# Substitutions in a minibinder against a Bacillota helix-turn-helix protein

The target was a helix-turn-helix protein from Bacillota.

Target sequence: MADKSLNNEELQELRRRLRARRLFLDLTYQQLADKTGMSKSTLQRYETGGIKNLPYDKISTLSSALEVPTSYFTDLTQDYTSTDTQKFQSGSPEGRREFMQQAKEFEDMGIEHITPKLIQQGYTVEKQDRGSLGDIIATRGKEVWHIDFKFISDTSSYPVGLGMQRHDFMLRVGRLATYQGPVTKYSLFINLRAIGEQLVDRYKNIRLNVDMSILFLTDDGYEELYFQK

Starting minibinder: MTAEELVEEVKRQLAEKARELLPPEVLDDADEGMDGLKRFAFWGDDLIDELKEAGELSSENANNLFAFQLAVYVAYYIEYYRRINS

Structure prediction before any mutation:
Amino acid sequence: MADKSLNNEELQELRRRLRARRLFLDLTYQQLADKTGMSKSTLQRYETGGIKNLPYDKISTLSSALEVPTSYFTDLTQDYTSTDTQKFQSGSPEGRREFMQQAKEFEDMGIEHITPKLIQQGYTVEKQDRGSLGDIIATRGKEVWHIDFKFISDTSSYPVGLGMQRHDFMLRVGRLATYQGPVTKYSLFINLRAIGEQLVDRYKNIRLNVDMSILFLTDDGYEELYFQK
Amino acid sequence: MTAEELVEEVKRQLAEKARELLPPEVLDDADEGMDGLKRFAFWGDDLIDELKEAGELSSENANNLFAFQLAVYVAYYIEYYRRINS
């Protein structure tokens, strides 16, 4: 990476990636300062735009502490989606594979578990291939209900907080906002109730034309928390 | 409506809502135009949390600002992905 000043667009992308990755790891500025040896104020300036240069030694230190390759911060033209950032969640190829397996097992179990209740409620349930909004779609009359399944790992050494889950949720709302197919309701089925409750509490004032909720596993199906009232 | 027209309408509605919802400290940042709104979309939640914990925002106003931040984030998410996929 050159010592040249970044233009505004490059600086904004850098800030977005830095913030996204720090929140993904659920790190405070102080915790990142401890990991990098940088001052808290320097890290805040990198995220808030007080710094126009991107020294390579700082990039190398940040990428190491944030558990991403240096290209995550040096190649600002490369697209890093939430899927790509999830690949770095465990910090190793084996850990990423294990997480992906757990996520798949959670999705399969969740679909199997709630489908009988959805059918009892009068829905026709279809499992979707990749590229759809929801992992399954439940239809009943004019209702088109997309349900995504999200496994949340709680094996981190840091306390479980919104962090990355906030960023992931915002990304899912972006996907919903750009979806061109039929949808009247969108729900996220998750394995950690505390996270779902925090999402609903934080975002209960959103106003969308699509009903939104969080689903939790129960013995006989699911429990539902709505965002909109 | 074209995708470009939709993005501009969303930005206009967000700017109008910002004047309605934001406290003066956050409004100054949002009024810096697109750069201010981008800063709010990516970093505004830390400020909202700090003001709420300091007792300077009610829980209701904090929730309104989180919803507004989410809307701005989504608008920039759409714009970002349009740019990198064009």

All structures and outcomes below were computed, and remain plausible predictions that no measurement has confirmed.

## Round 1: Y73M+V74S

Y73M+V74S, in the binder's fourth helix, was inferior by the score to the starting design, which remained the reference. The pair removed an aromatic ring and made a nonpolar position polar, but neither design had a reliable placement on the target, so contacts could not explain the decline.

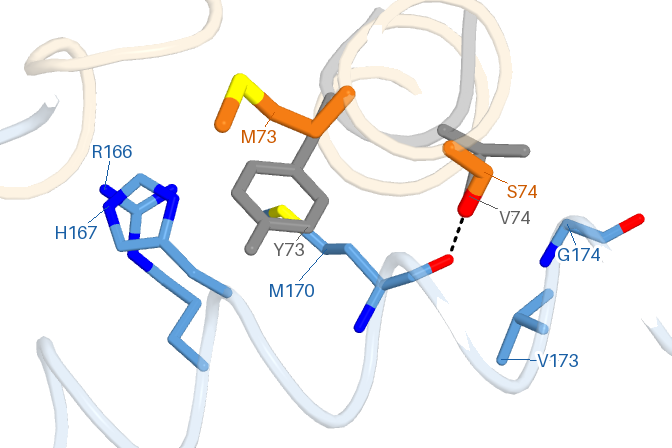
Y73M+V74S near target H167, M170, V173 and G174, with old side chains gray, new ones orange and target residues blue. Each close-up shows one of several predicted models, with close polar atoms joined by dashes; a bond that most other predictions lack is treated as absent in the text.

## Round 2: R39F+R83K

R39F+R83K was predicted to be helpful and became the reference. The binder now docked convincingly, although neither F39 in helix 3 nor K83 in helix 4 consistently touched the target. The source of the gain was unclear.

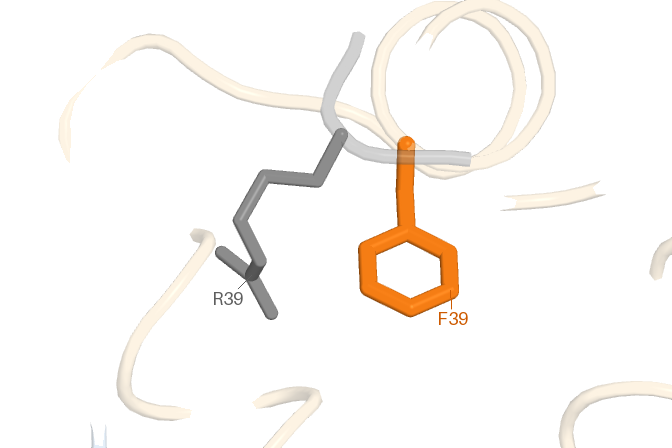
R39F, with no target residue near enough to show.

## Round 3: K38M+F39R

By the score, K38M+F39R was inferior to the new reference. Docking became uncertain, yet neither helix 3 residue had held a lasting target contact that would explain why.

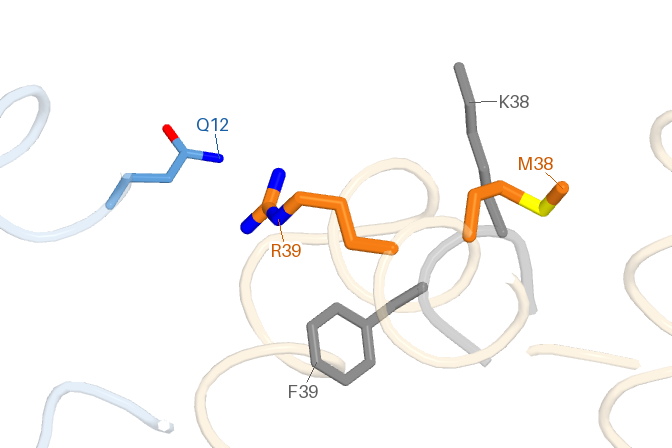
K38M+F39R with target Q12.

## Round 4: V26T+W43D

V26T+W43D was predicted to be harmful. In the reference, V26 in helix 2 rested against target T48, and W43 in helix 3 against target R16 and R19. The variant had no dependable placement, perhaps because aspartate, despite its complementary charge, could not replace a broad ring lying against arginines. V26T may also have contributed.

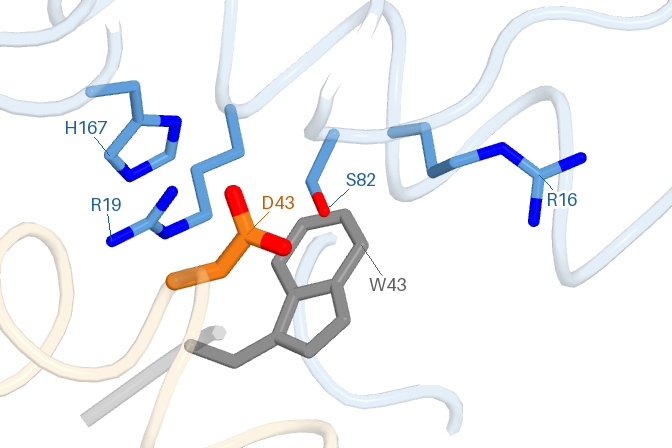
W43D with target R16, R19, S82 and H167.

## Round 5: E60Y+Q69I

The helix 4 pair E60Y+Q69I was far inferior by the score. Binder E60 had grazed target N205, and Q69 had grazed target M170. With more hydrophobic replacements, docking was unresolved, a larger effect than such light contacts could explain.

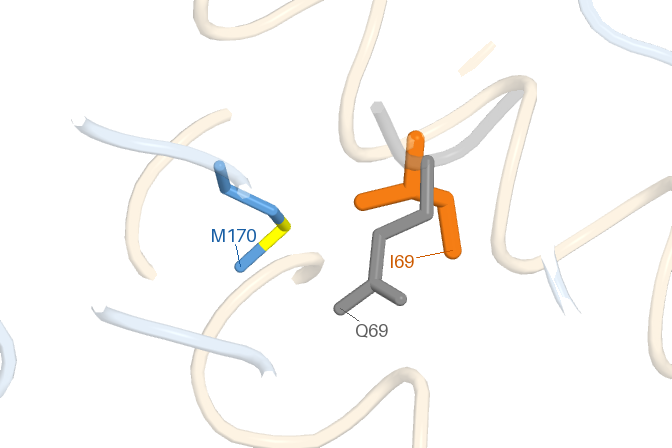
Q69I beside target M170.

## Round 6: E25L+L70Y

The prediction for E25L+L70Y was strongly harmful. E25 in helix 2 had only brushed target G49 and K52, whereas L70 in helix 4 had nestled among target M170, V173, Y203 and I206. Tyrosine's rigid ring and hydroxyl may have suited that hydrophobic patch poorly, though the variant could not be placed reliably and neither substitution was tested alone.

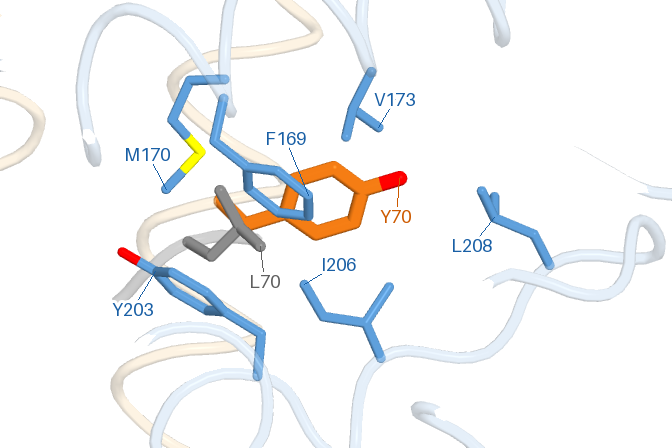
L70Y among target F169, M170, V173, Y203 and I206.

## Round 7: A41Q+E53S

A41Q+E53S, both in helix 3, gave a design far inferior by the score. Binder A41 had lightly touched target M170, while E53 had no persistent partner. Crowding by the longer glutamine was one possible reason that the variant lacked a clear docking position.

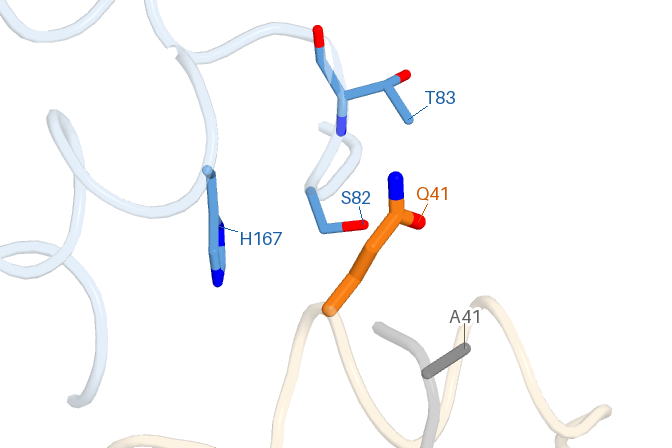
A41Q near target S82, T83 and H167.

## Round 8: E50R+N63Y

E50R+N63Y was predicted to be very harmful. E50 in helix 3 had skimmed target Y29 and Q44, and N63 in helix 4 had skimmed target D201, R202, K204 and N205. Either the charge reversal or a bulky ring beside that polar stretch could have caused the uncertain docking that followed.

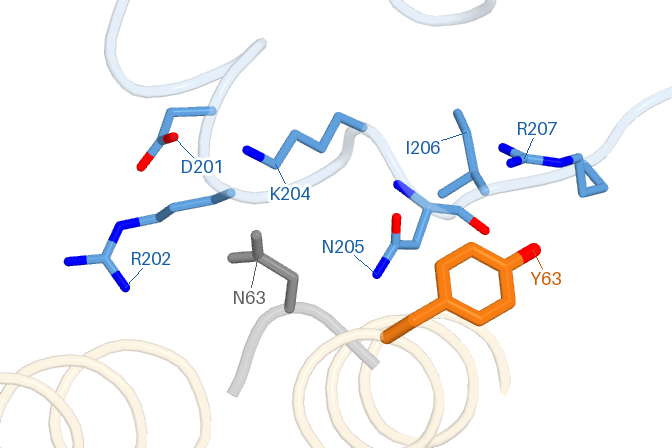
N63Y beside target D201, R202, K204 and N205.

## Round 9: D29W+Y77Q

With D29W+Y77Q, the binder was inferior by the score. Its loop residue D29 had made no stable contact, but Y77 in helix 4 had covered target L171, G174, R175 and T178. Glycine leaves a hollow on a helix that a ring can fill, so losing tyrosine plausibly explained the unsettled placement, although D29W could not be excluded.

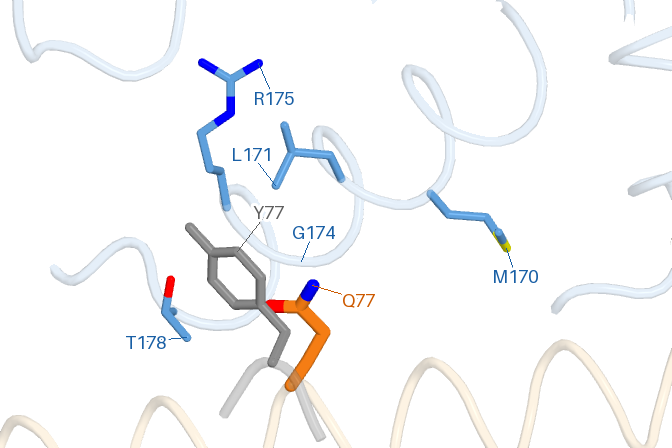
Y77Q facing target L171, G174, R175 and T178.

## Round 10: F66Y+Y81D

F66Y+Y81D, in helix 4, was predicted to be harmless but offered no clear gain, so the round 2 design remained the reference. Binder Y66 lay against target R202 and Y203 as phenylalanine had, and D81 kept tyrosine's contact with target T178. The binder shifted, bringing its F39 against target T48. The preserved contacts probably accounted for the tolerance.

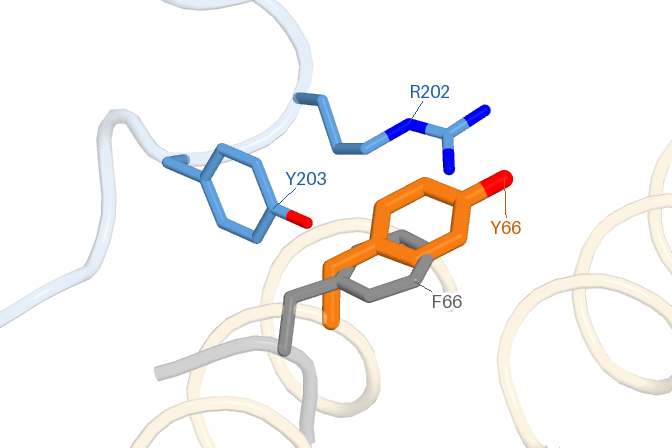
F66Y against target R202 and Y203.

## Round 11: F39R+A41S

F39R+A41S was far superior by the score and became the reference. Where binder A41 had just reached target M170, S41 sat against both H167 and M170. The binder moved, and helix 3 engaged further: M34 met target L171, K38 met target H167, and F42 met target G163. Binder L70 lost its contact with target Y203.

Position 39 had no regular partner before or after, and its return to arginine had been part of an inferior pair in round 3. Serine was therefore the likelier contributor, perhaps fitting beside the polar histidine where glutamine was too long, but its effect was not isolated.

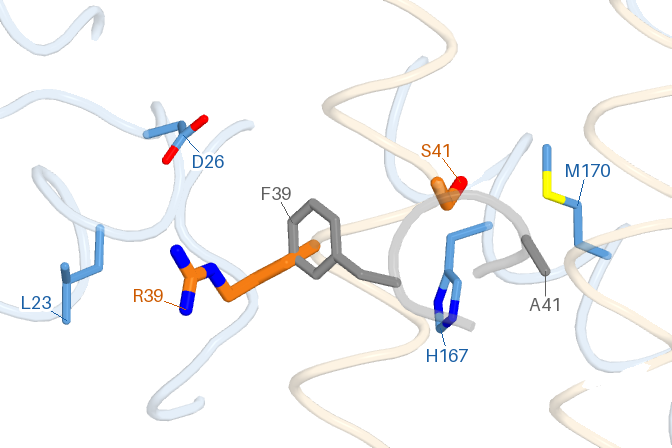
F39R+A41S with target L23, D26, H167 and M170.

## Round 12: N64S+L70M

N64S+L70M was about level with the reference by the score and was not kept. Binder N64 had hydrogen-bonded to target N205, which the shorter serine scarcely reached. M70 retained leucine's contacts with target M170, V173 and I206 and added F169 and Y203. Flexible, nonpolar methionine apparently suited this patch, and may have offset the lost hydrogen bond.

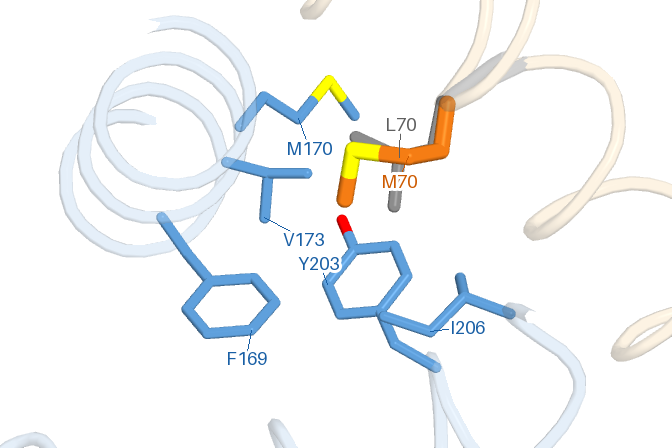
L70M among target F169, M170, V173, Y203 and I206.

## Round 13: Q69M+I78W

Q69M+I78W was predicted to be severely harmful. In helix 4 of the reference, Q69 leaned on target M170, and I78 on target A177 and T178. The variant had no trustworthy placement. Tryptophan may have been too large, or glutamine's shape and polarity may have mattered, as round 5 also hinted.

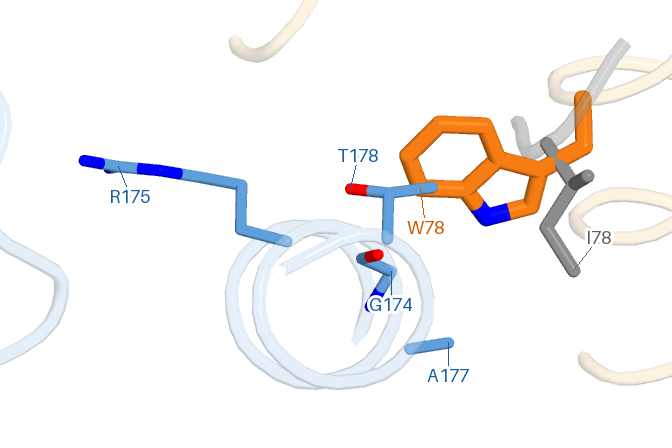
I78W near target G174, R175, A177 and T178.

## Round 14: D35E+E60Q

D35E+E60Q was predicted to be harmless, and the reference stayed unchanged. Position 35 in helix 3 had no sustained contact with either acidic side chain, and Q60 brushed target N205 as glutamate had. The charge at binder position 60 thus seemed dispensable.

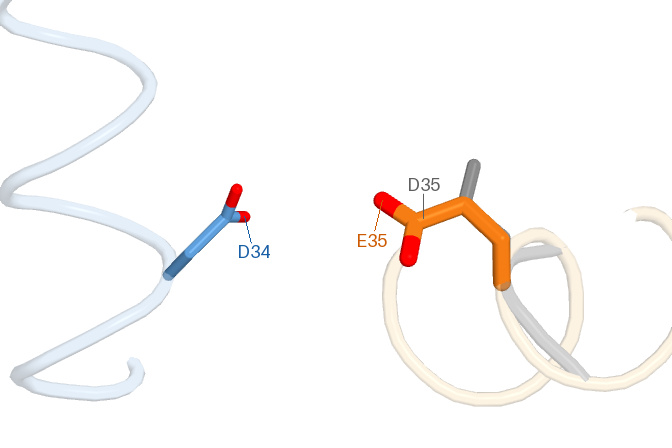
D35E near target D34.

## Round 15: S41A+Q69R

By the score, S41A+Q69R was far inferior. It removed the hydroxyl from the serine beside target H167 and M170, and put a long, charged side chain where glutamine had met target M170. Docking again became unreliable. Either substitution could have been responsible, as both altered the same small region of the interface.

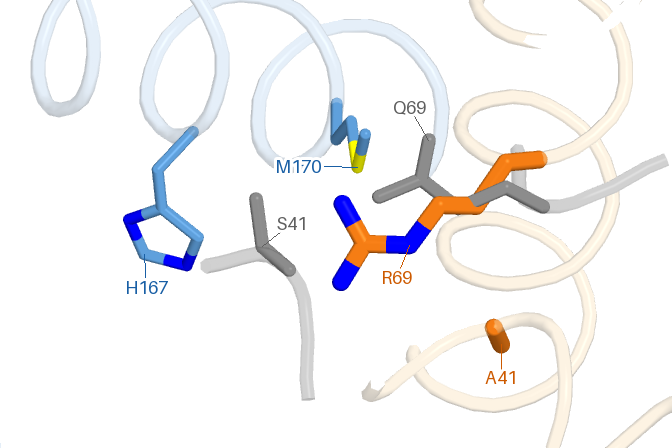
S41A+Q69R with target H167 and M170.

## The final design

The round 11 design was the best overall, far superior to the start by the score. Since position 39 had reverted, it carried only A41S+R83K.

Final sequence: MTAEELVEEVKRQLAEKARELLPPEVLDDADEGMDGLKRFSFWGDDLIDELKEAGELSSENANNLFAFQLAVYVAYYIEYYRKINS

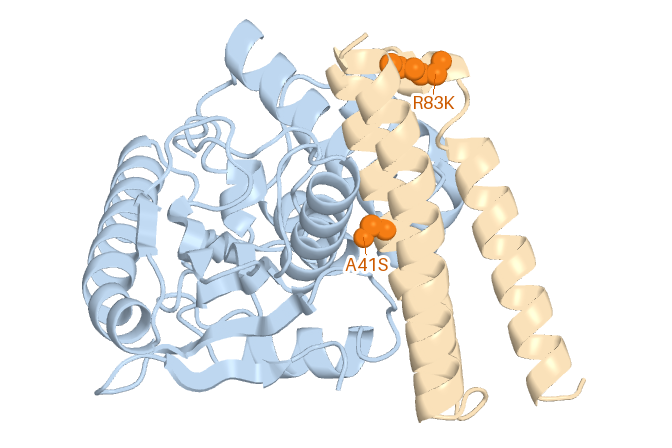
The final complex, with the target pale blue, the binder pale orange and the side chains changed by A41S+R83K as orange spheres.

## What this target wants from a binder

The predictions favored binder helices 3 and 4 lying against target residues G163 to T178 and R202 to I206. At the center, binder L70 and V74 supplied nonpolar packing around target V173, with methionine also tolerated at 70. Aromatic Y73 and Y77 lay along the target helix, Y73 hydrogen-bonding to target H167, while I78 and Y81 met target T178. Phenylalanine or tyrosine served at binder position 66.

In helix 3, the favored arrangement had a small serine at 41, with M34, K38 and F42 packing nearby. Acidic D45 and D49 formed salt bridges to target R202, and D49 also to target R166. From helix 4, N64 hydrogen-bonded to target N205, and small A67 fitted against target N205 and I206.

The predictions disfavored pairs that replaced binder Q69, put bulkier residues at 41, 63 or 78, placed tyrosine at 70, or removed the rings at 43, 73 or 77. Because every round changed two residues, each of these cautions about a single position remained an inference.